# Side-chain recognition between a minibinder and a Bartonella DUF4926 protein

The target was a DUF4926 domain-containing protein from an unclassified Bartonella, possibly a single domain of that protein. Its binding site spanned strands, adjoining loops and short helical stretches, and the binder was a 94-residue miniprotein.

Target sequence: MKYKLFDIVVVLEDLETENLQKGERGTIIEIFSNPCIAYEVEFIDDRGVTFKQIPLLPTQISPWSSD

Starting binder: GNNPDDFTVFSVDVNGSKTVKVPSDDGDTEHEVTVEVVEDDGDVVVTITVDDSEESVTVAPGEERFVDIEDLRVYVERSDNLPNRIIAQVPPRN

Computed backbone of the complex, before any changes:
Amino acid sequence: MKYKLFDIVVVLEDLETENLQKGERGTIIEIFSNPCIAYEVEFIDDRGVTFKQIPLLPTQISPWSSD
Amino acid sequence: GNNPDDFTVFSVDVNGSKTVKVPSDDGDTEHEVTVEVVEDDGDVVVTITVDDSEESVTVAPGEERFVDIEDLRVYVERSDNLPNRIIAQVPPRN
């Protein structure tokens, strides 16, 4: 399992059908595993309001780095 | 073996529906997969339509089910934490 609940991740590619752009930062809020691992990711606007919440595959996201 | 990158994953709100296209293994065709979710007294009834075929399955909170329809297997999952949403996963045909 690559990510954990409440990890912050970044979208790796534009997801046109979801109107979501590469580089959007989201938070993992649920993990699904049947049959394969998928992560429910919540995306919040500047005011703290959820504007999208969708499942993403491990290959569609990367860790957000704050170094 | 199955590559997770080839899976189609999407969600459907309870009392909603969504249609997605799922590529076939031969690369020349796509299936249209429609998932409709209707609340039924604490459970949900998930109706899956692929081309001209239709199958239904009842999913309780926290339950994982699947149906075989046409050449596809459609997995549906309902989390205790996200009870108003069905997560669907469709592996590629082999």

On the target, Phe32, Pro35, Cys36, Ala38, Pro55, Leu56 and Leu57 offered nonpolar surface, while Glu18, Glu30 and Glu40 supplied negative charge. All complexes described here were modeled, and all binding outcomes were predicted from them rather than measured. Each mutant was built on and compared with the parent sequence, the best design up to that point.

## 1. Binder position 5

Alanine in place of loop residue Asp5 left predicted binding essentially unchanged. Aspartate had both touched and hydrogen-bonded to the target's Thr59, whereas alanine kept only the touch, so the bond appeared dispensable. The parent sequence was retained.

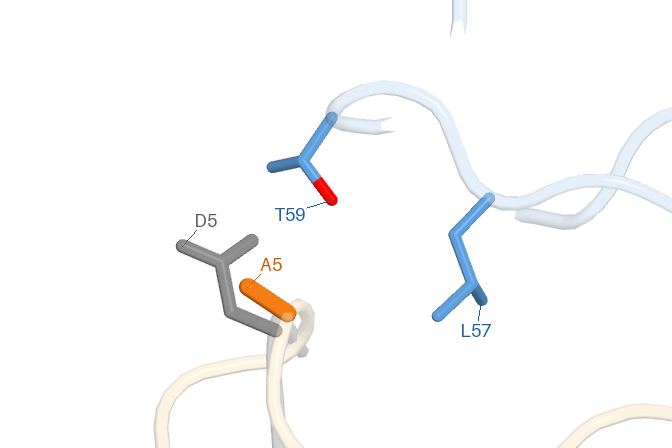
Alanine in place of binder Asp5 near target Leu57 and Thr59, with the old side chain gray, the new one orange and target residues blue. Here and below, any dashes link polar atoms that lie close in one sampled model; the text goes by what most predictions agree on, which may be fewer bonds.

## 2. Binder position 18

With arginine in place of Lys18, on the second strand, the predicted effect was neutral. Lysine had only grazed the target's Glu18, and arginine formed a salt bridge with it. Water competes for surface charges, which may explain the lack of gain. The swap was not kept.

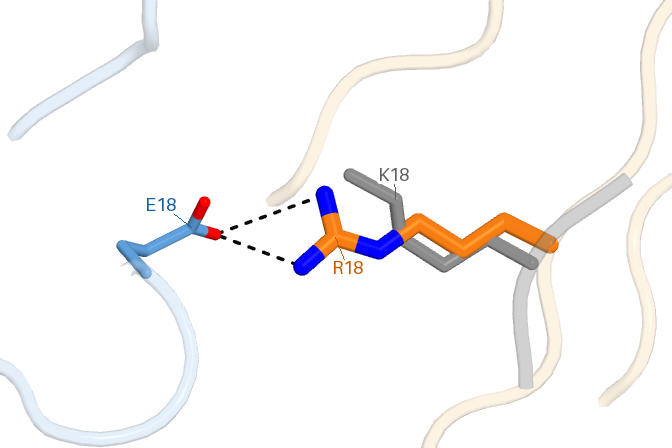
Arginine in place of binder Lys18 beside target Glu18.

## 3. Binder positions 64, 77 and 85

Proline in place of Glu64, glutamine in place of Glu77 and isoleucine in place of Arg85 made predicted binding far weaker. The mutant could not be placed reliably on the target and was discarded.

In the parent sequence, these three strand residues had spanned the site. Glu64 hydrogen-bonded to target Asn34, Glu77 lay against target Phe32, and Arg85 paired with target Glu40 while bonding to the backbone of target Gln53. Proline and isoleucine cannot reproduce those polar links, although no single swap could be blamed.

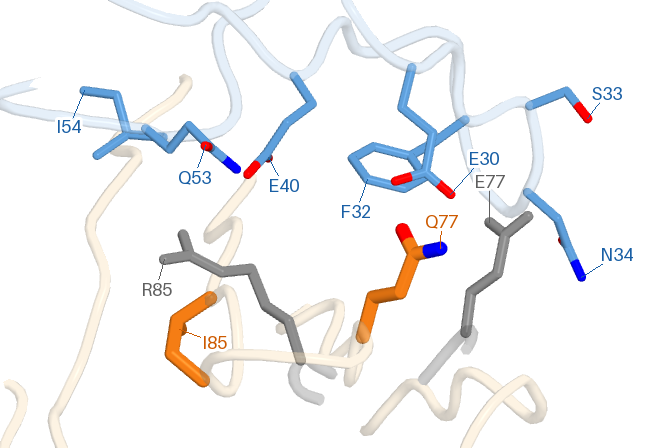
Glutamine in place of binder Glu77 and isoleucine in place of Arg85, with target Phe32, Asn34, Glu40 and Gln53.

## 4. Binder position 89

Phenylalanine in place of Gln89, on the eighth strand, raised predicted affinity. Glutamine had hydrogen-bonded to the backbone of target Asn34 and Cys36 and touched Pro35. The ring gave up those bonds and settled against target Pro35, Cys36 and Ala38, suggesting that covering this nonpolar patch was worth more.

Elsewhere, binder Val9 reached target Leu56, binder Lys18 paired with target Glu18, and binder Asn81 drew against target Glu30, while binder Asp5 left target Thr59. This mutant became the parent sequence.

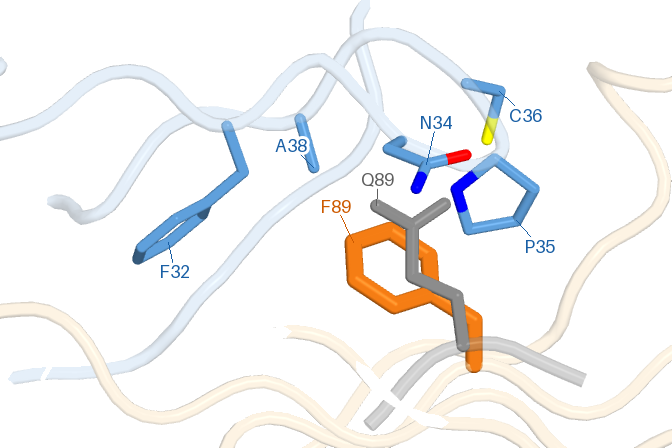
Phenylalanine in place of binder Gln89 among target Phe32, Asn34, Pro35, Cys36 and Ala38.

## 5. Binder position 7

Valine in place of loop residue Phe7 was computed to be unfavorable. The ring had covered target Pro35 and Cys36, but valine reached only Cys36. Lost nonpolar coverage was the likely cost, even though binder Phe89 gained contact with target Phe32. Phe7 stayed.

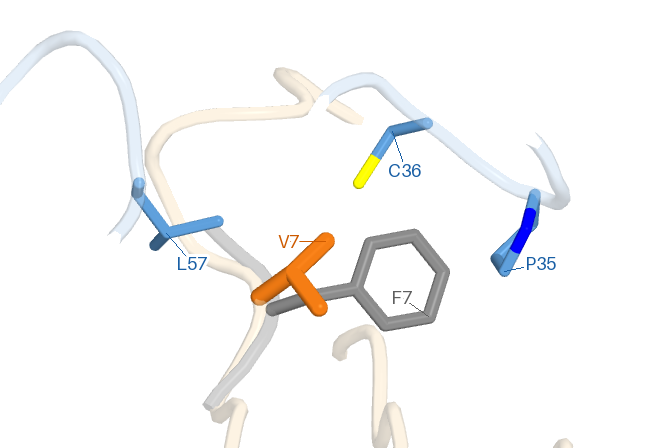
Valine in place of binder Phe7 near target Pro35, Cys36 and Leu57.

## 6. Binder positions 18 and 79

A mutant with arginine in place of Lys18 and aspartate in place of Ser79 outperformed the parent sequence in silico. Arginine preserved the salt bridge to target Glu18. In its loop, Asp79 exchanged serine's hydrogen bond to target Glu30 for close contact with Glu30 and Phe32.

This brought two negative charges together, so the contacts did not readily explain the gain. Arginine alone had been neutral, but in an earlier background, leaving the credit unresolved. Both swaps were carried forward.

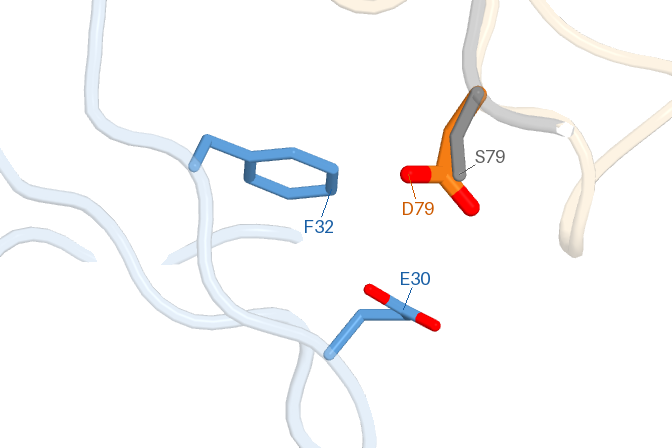
Aspartate in place of binder Ser79 beside target Glu30 and Phe32.

## 7. Binder positions 18 and 77

Predicted affinity was lower with histidine in place of Arg18 and aspartate in place of Glu77. Histidine, shorter and mostly uncharged, lost the salt bridge and merely brushed target Glu18. Aspartate also drew back from target Phe32. Either change might have contributed, and neither was kept.

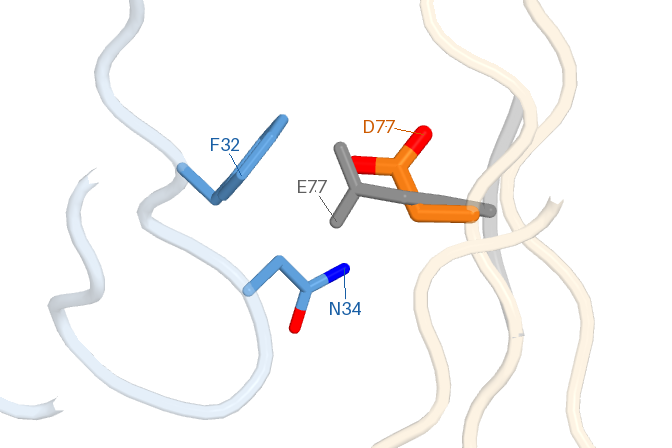
Aspartate in place of binder Glu77 near target Phe32 and Asn34.

## 8. Binder position 64

Lysine in place of Glu64, on the sixth strand, had a strongly negative predicted effect. Glutamate had rested against target Asn34 and hydrogen-bonded to it, whereas lysine only skimmed target Ser33 and Asn34. Binder Asn81 also loosened against target Glu30, though binder Phe89 reached target Phe32. The position seemed to need a hydrogen-bond acceptor, which lysine's side chain is not. Glu64 remained.

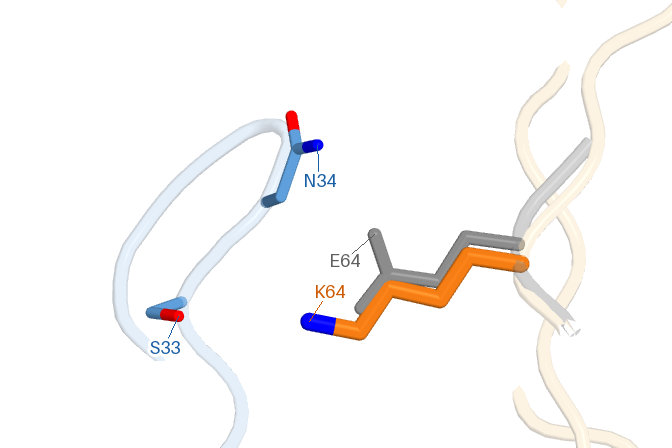
Lysine in place of binder Glu64 beside target Ser33 and Asn34.

## 9. Binder position 9

Serine in place of Val9, on the first strand, made predicted binding much weaker, and no dependable binding arrangement emerged. Valine had nestled against target Pro55, Leu56 and Leu57. A small hydroxyl-bearing side chain was presumably a poor match for that hydrophobic surface. The parent sequence stood.

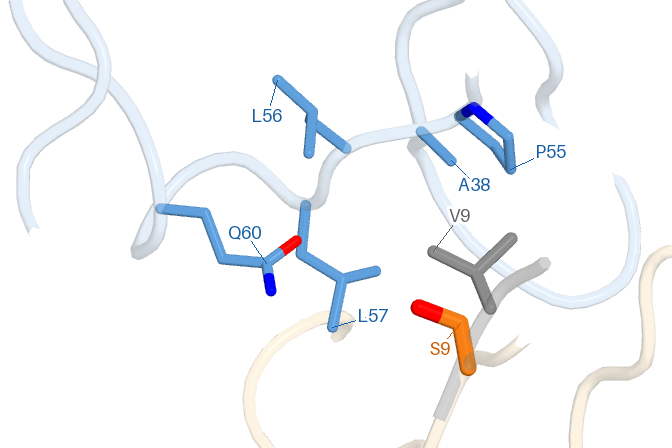
Serine in place of binder Val9 near target Pro55, Leu56 and Leu57.

## 10. Binder positions 38, 85 and 87

With isoleucine in place of Val38, lysine in place of Arg85 and valine in place of Ile87, predicted binding was stronger. Lys85 maintained the salt bridge to target Glu40 and the bond to the backbone of target Gln53. Val87, on the same strand, still met target Phe32 and Pro55, while binder position 38 stayed clear of the target.

These conservative swaps may have refined the fit, but the unchanged contacts did not reveal the source of the gain. All three entered the parent sequence.

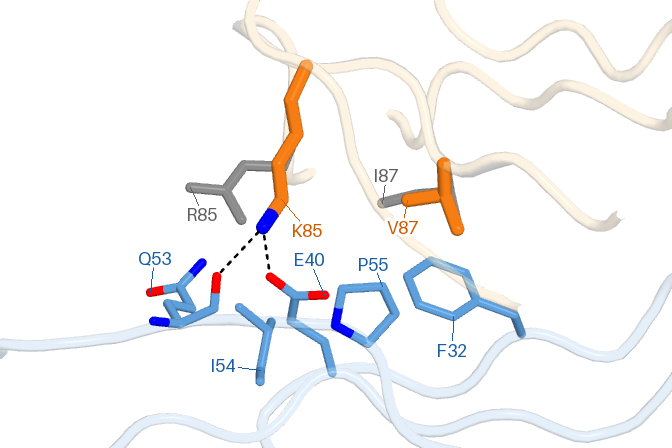
Lysine in place of binder Arg85 and valine in place of Ile87, with target Phe32, Glu40, Gln53 and Pro55.

## 11. Binder positions 7, 58 and 86

Valine in place of Phe7, isoleucine in place of Thr58 and valine in place of Ile86 underperformed in silico. Strand positions 58 and 86 made no lasting contact with the target before or after. Val7 again lost target Pro35, a plausible cause given its effect alone. The mutant was set aside.

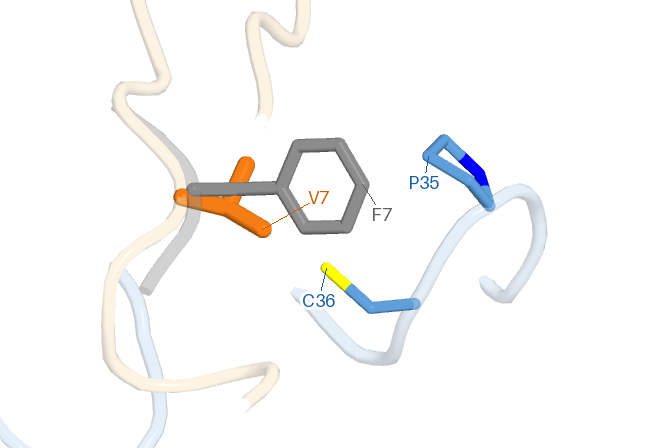
Valine in place of binder Phe7 beside target Pro35 and Cys36.

## 12. Binder positions 7 and 75

Combining valine in place of Phe7 with tryptophan in place of Tyr75 lowered predicted affinity. On the seventh strand, tryptophan leaned on target Pro35 as tyrosine had. Val7 touched target Cys36 and Leu57 but not Pro35. The larger ring at 75 apparently did not make up for the missing one at 7, and neither swap was adopted.

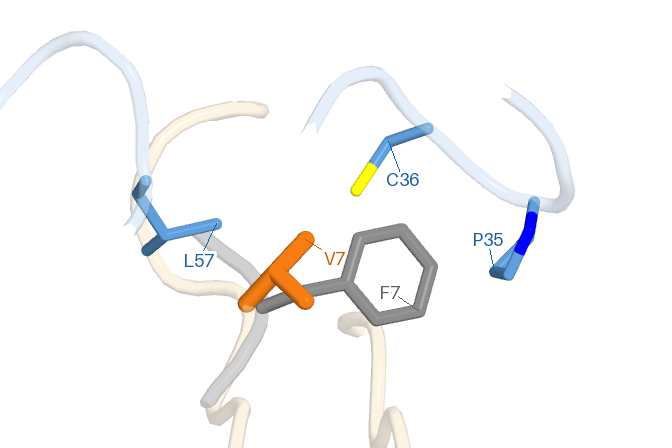
Valine in place of binder Phe7 with target Pro35, Cys36 and Leu57.

## 13. Binder positions 81 and 85

Histidine in place of Asn81 and valine in place of Lys85 were computed to be highly unfavorable, leaving the binder's placement uncertain. Loop residue Asn81 had hydrogen-bonded to target Glu30, and Lys85 had engaged target Glu40 and Gln53. As in mutant 3, a large loss accompanied a nonpolar residue at 85, suggesting a need for positive charge without isolating it. The parent sequence was kept.

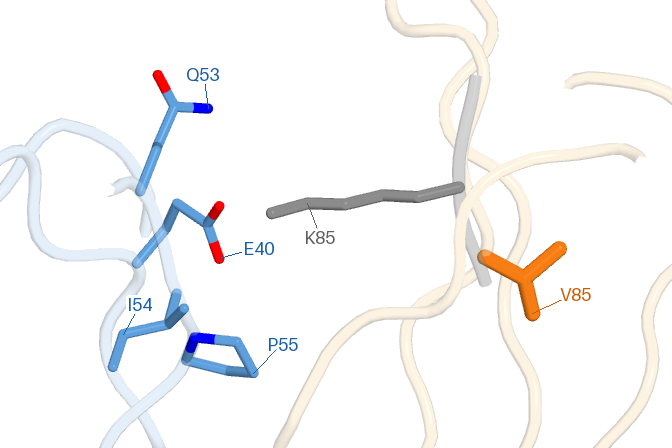
Valine in place of binder Lys85, laid onto the earlier design's pose, near target Glu40 and Gln53.

## 14. Binder position 1

Asparagine in place of Gly1 made no appreciable difference to predicted affinity. Neither residue engaged the target consistently, as might be expected at a loose chain end. Glycine stayed.

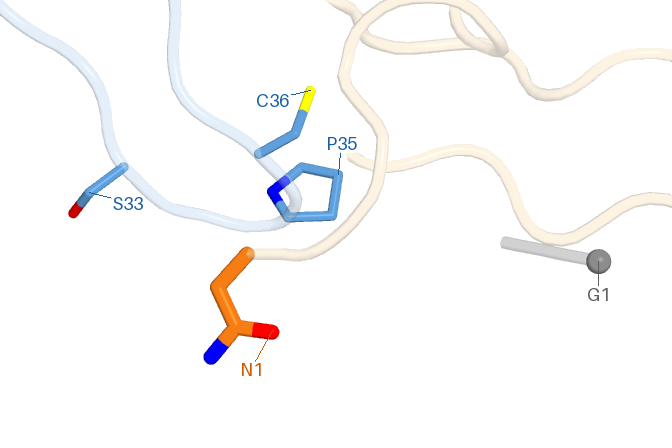
Asparagine in place of binder Gly1, with the old binder laid onto the new pose, and target Ser33, Pro35 and Cys36.

## 15. Binder positions 10 and 58

The predicted effect of tryptophan in place of Phe10 and isoleucine in place of Thr58 was negative. Both rings at strand position 10 made only glancing contact with target Glu18 and Pro55, and position 58 remained outside the interface. The contacts offered no explanation, and both swaps were dropped.

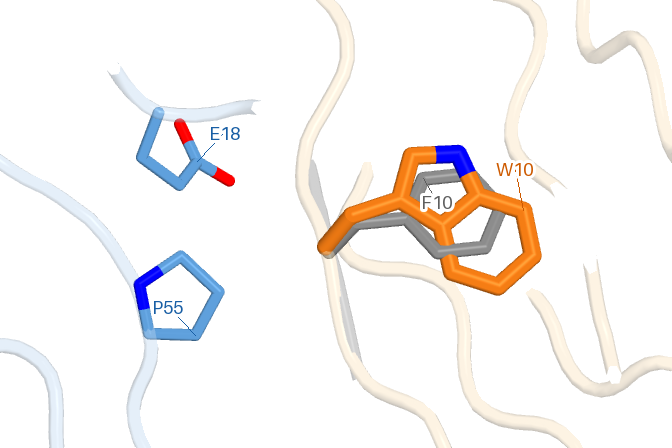
Tryptophan in place of binder Phe10 near target Glu18 and Pro55.

## 16. Binder positions 18, 81 and 82

Predicted binding was far weaker with methionine in place of Arg18, alanine in place of Asn81 and valine in place of Leu82. No trustworthy complex resulted. Methionine could not form arginine's salt bridge to target Glu18, nor alanine the side-chain bond to target Glu30. Valine also shortened a loop residue that had spanned target Glu30, Phe32 and Glu40. The losses may have compounded, and the mutant was abandoned.

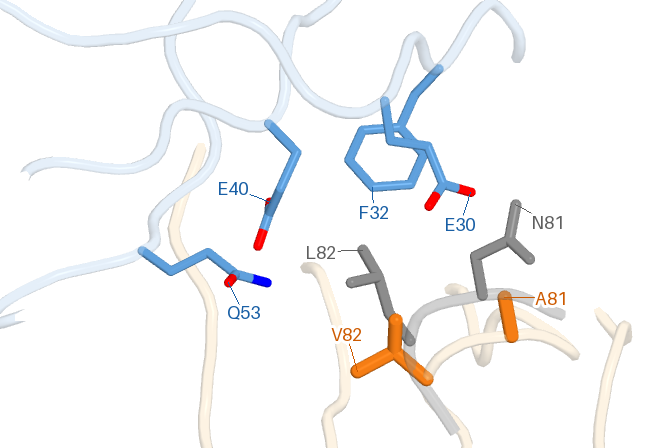
Valine in place of binder Leu82 and alanine in place of Asn81, with target Glu30, Phe32 and Glu40.

## 17. Binder positions 2 and 77

Valine in place of Asn2 and aspartate in place of Glu77 performed on a par with the parent sequence in silico. Position 2 stayed off the target, and this time aspartate held its contact with target Phe32. That tolerance hinted that histidine at 18 had been the greater liability in mutant 7, although the backgrounds differed. Neither swap was carried forward.

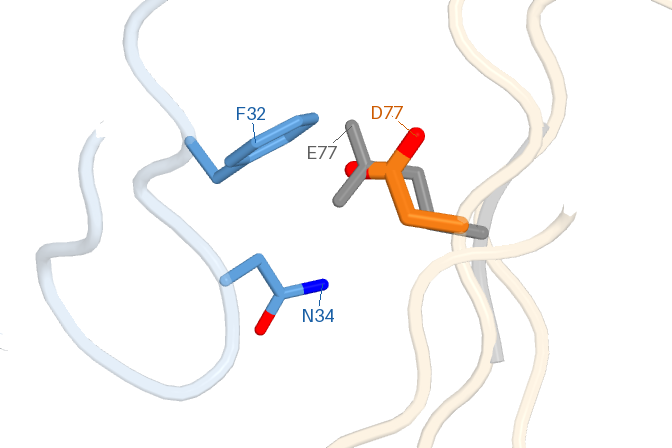
Aspartate in place of binder Glu77 beside target Phe32 and Asn34.

## 18. Binder positions 7, 18 and 81

Leucine in place of Phe7, methionine in place of Arg18 and proline in place of Asn81 sharply lowered predicted affinity. The modeled placement was unreliable. The swaps removed the ring over target Pro35 and Cys36, the charge facing target Glu18 and the amide bonded to target Glu30. Their separate costs were unknown, and the parent sequence stood.

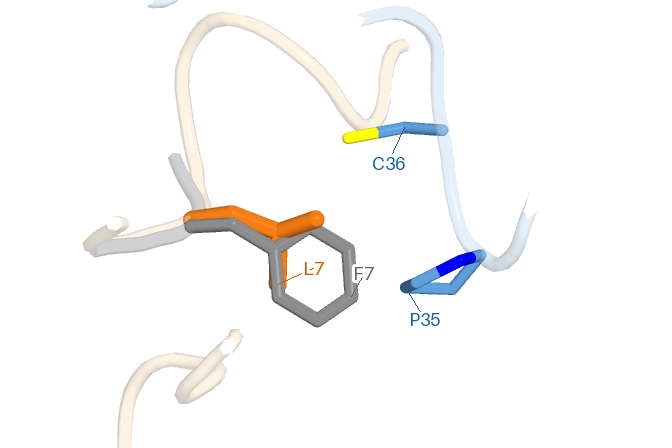
Leucine in place of binder Phe7 near target Pro35 and Cys36.

## 19. Binder positions 4, 18 and 82

A mutant with valine in place of Pro4, tryptophan in place of Arg18 and lysine in place of Leu82 greatly underperformed in silico. Loop position 4 lost target Cys36, and tryptophan traded the salt bridge for contact with target Thr17 and Glu18. Lys82 gained salt bridges to target Glu30 and Glu40 and a hydrogen bond to Gln53, but left Phe32.

Binder Asn81 also lost its bond to target Glu30, and the negative charge of binder Glu77 approached that same residue. Binder Asp79 and Asp5 parted from target Phe32 and Thr59, respectively. The new ion pairs apparently could not offset this wider disruption, and the mutant was rejected.

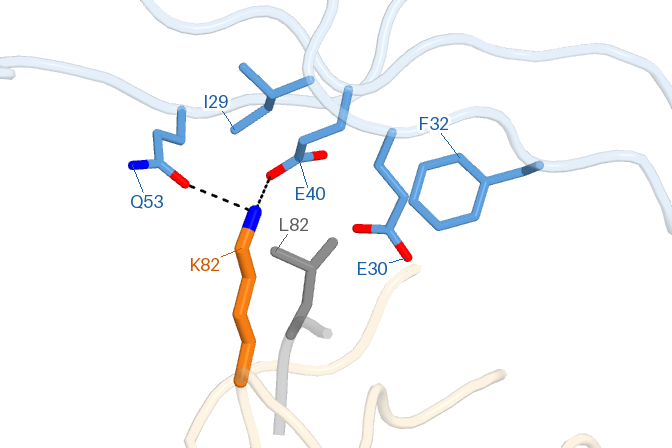
Lysine in place of binder Leu82 among target Glu30, Phe32, Glu40 and Gln53.

## What the predictions favored

The best design was mutant 10, which carried Arg18, Ile38, Asp79, Lys85, Val87 and Phe89. Its predicted binding was far stronger than that of the starting binder, and its interface was modeled with confidence.

Final binder: GNNPDDFTVFSVDVNGSRTVKVPSDDGDTEHEVTVEVIEDDGDVVVTITVDDSEESVTVAPGEERFVDIEDLRVYVERDDNLPNKIVAFVPPRN

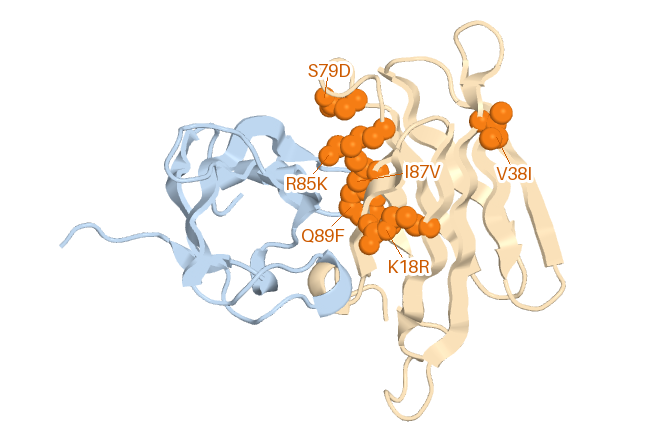
The final complex, with the target pale blue, the binder pale orange and the side chains that differ from the start as orange spheres.

Single swaps gave the clearest guidance. The predictions favored aromatic rings at binder positions 7 and 89 over the target's Pro35 and Cys36, hydrophobic valine at 9 against target Pro55, Leu56 and Leu57, and an acceptor such as glutamate at 64 for target Asn34.

Combined swaps suggested, less firmly, keeping positive charges at binder positions 18 and 85 for target Glu18 and Glu40, asparagine at 81 for target Glu30, and leucine at 82 beside target Phe32. Aspartate at 79 and valine at 87 belonged to improved mutants, though their own contributions were unresolved. The binder's first two residues and position 5 appeared tolerant.

The changes to avoid, according to the predictions, were shrinking binder Phe7, making position 9 polar, reversing the charge at 64 and, probably, removing it at 18 or 85. Added salt bridges did not by themselves raise predicted affinity, which seemed to depend on covering the target's nonpolar surface while preserving the polar contacts around it.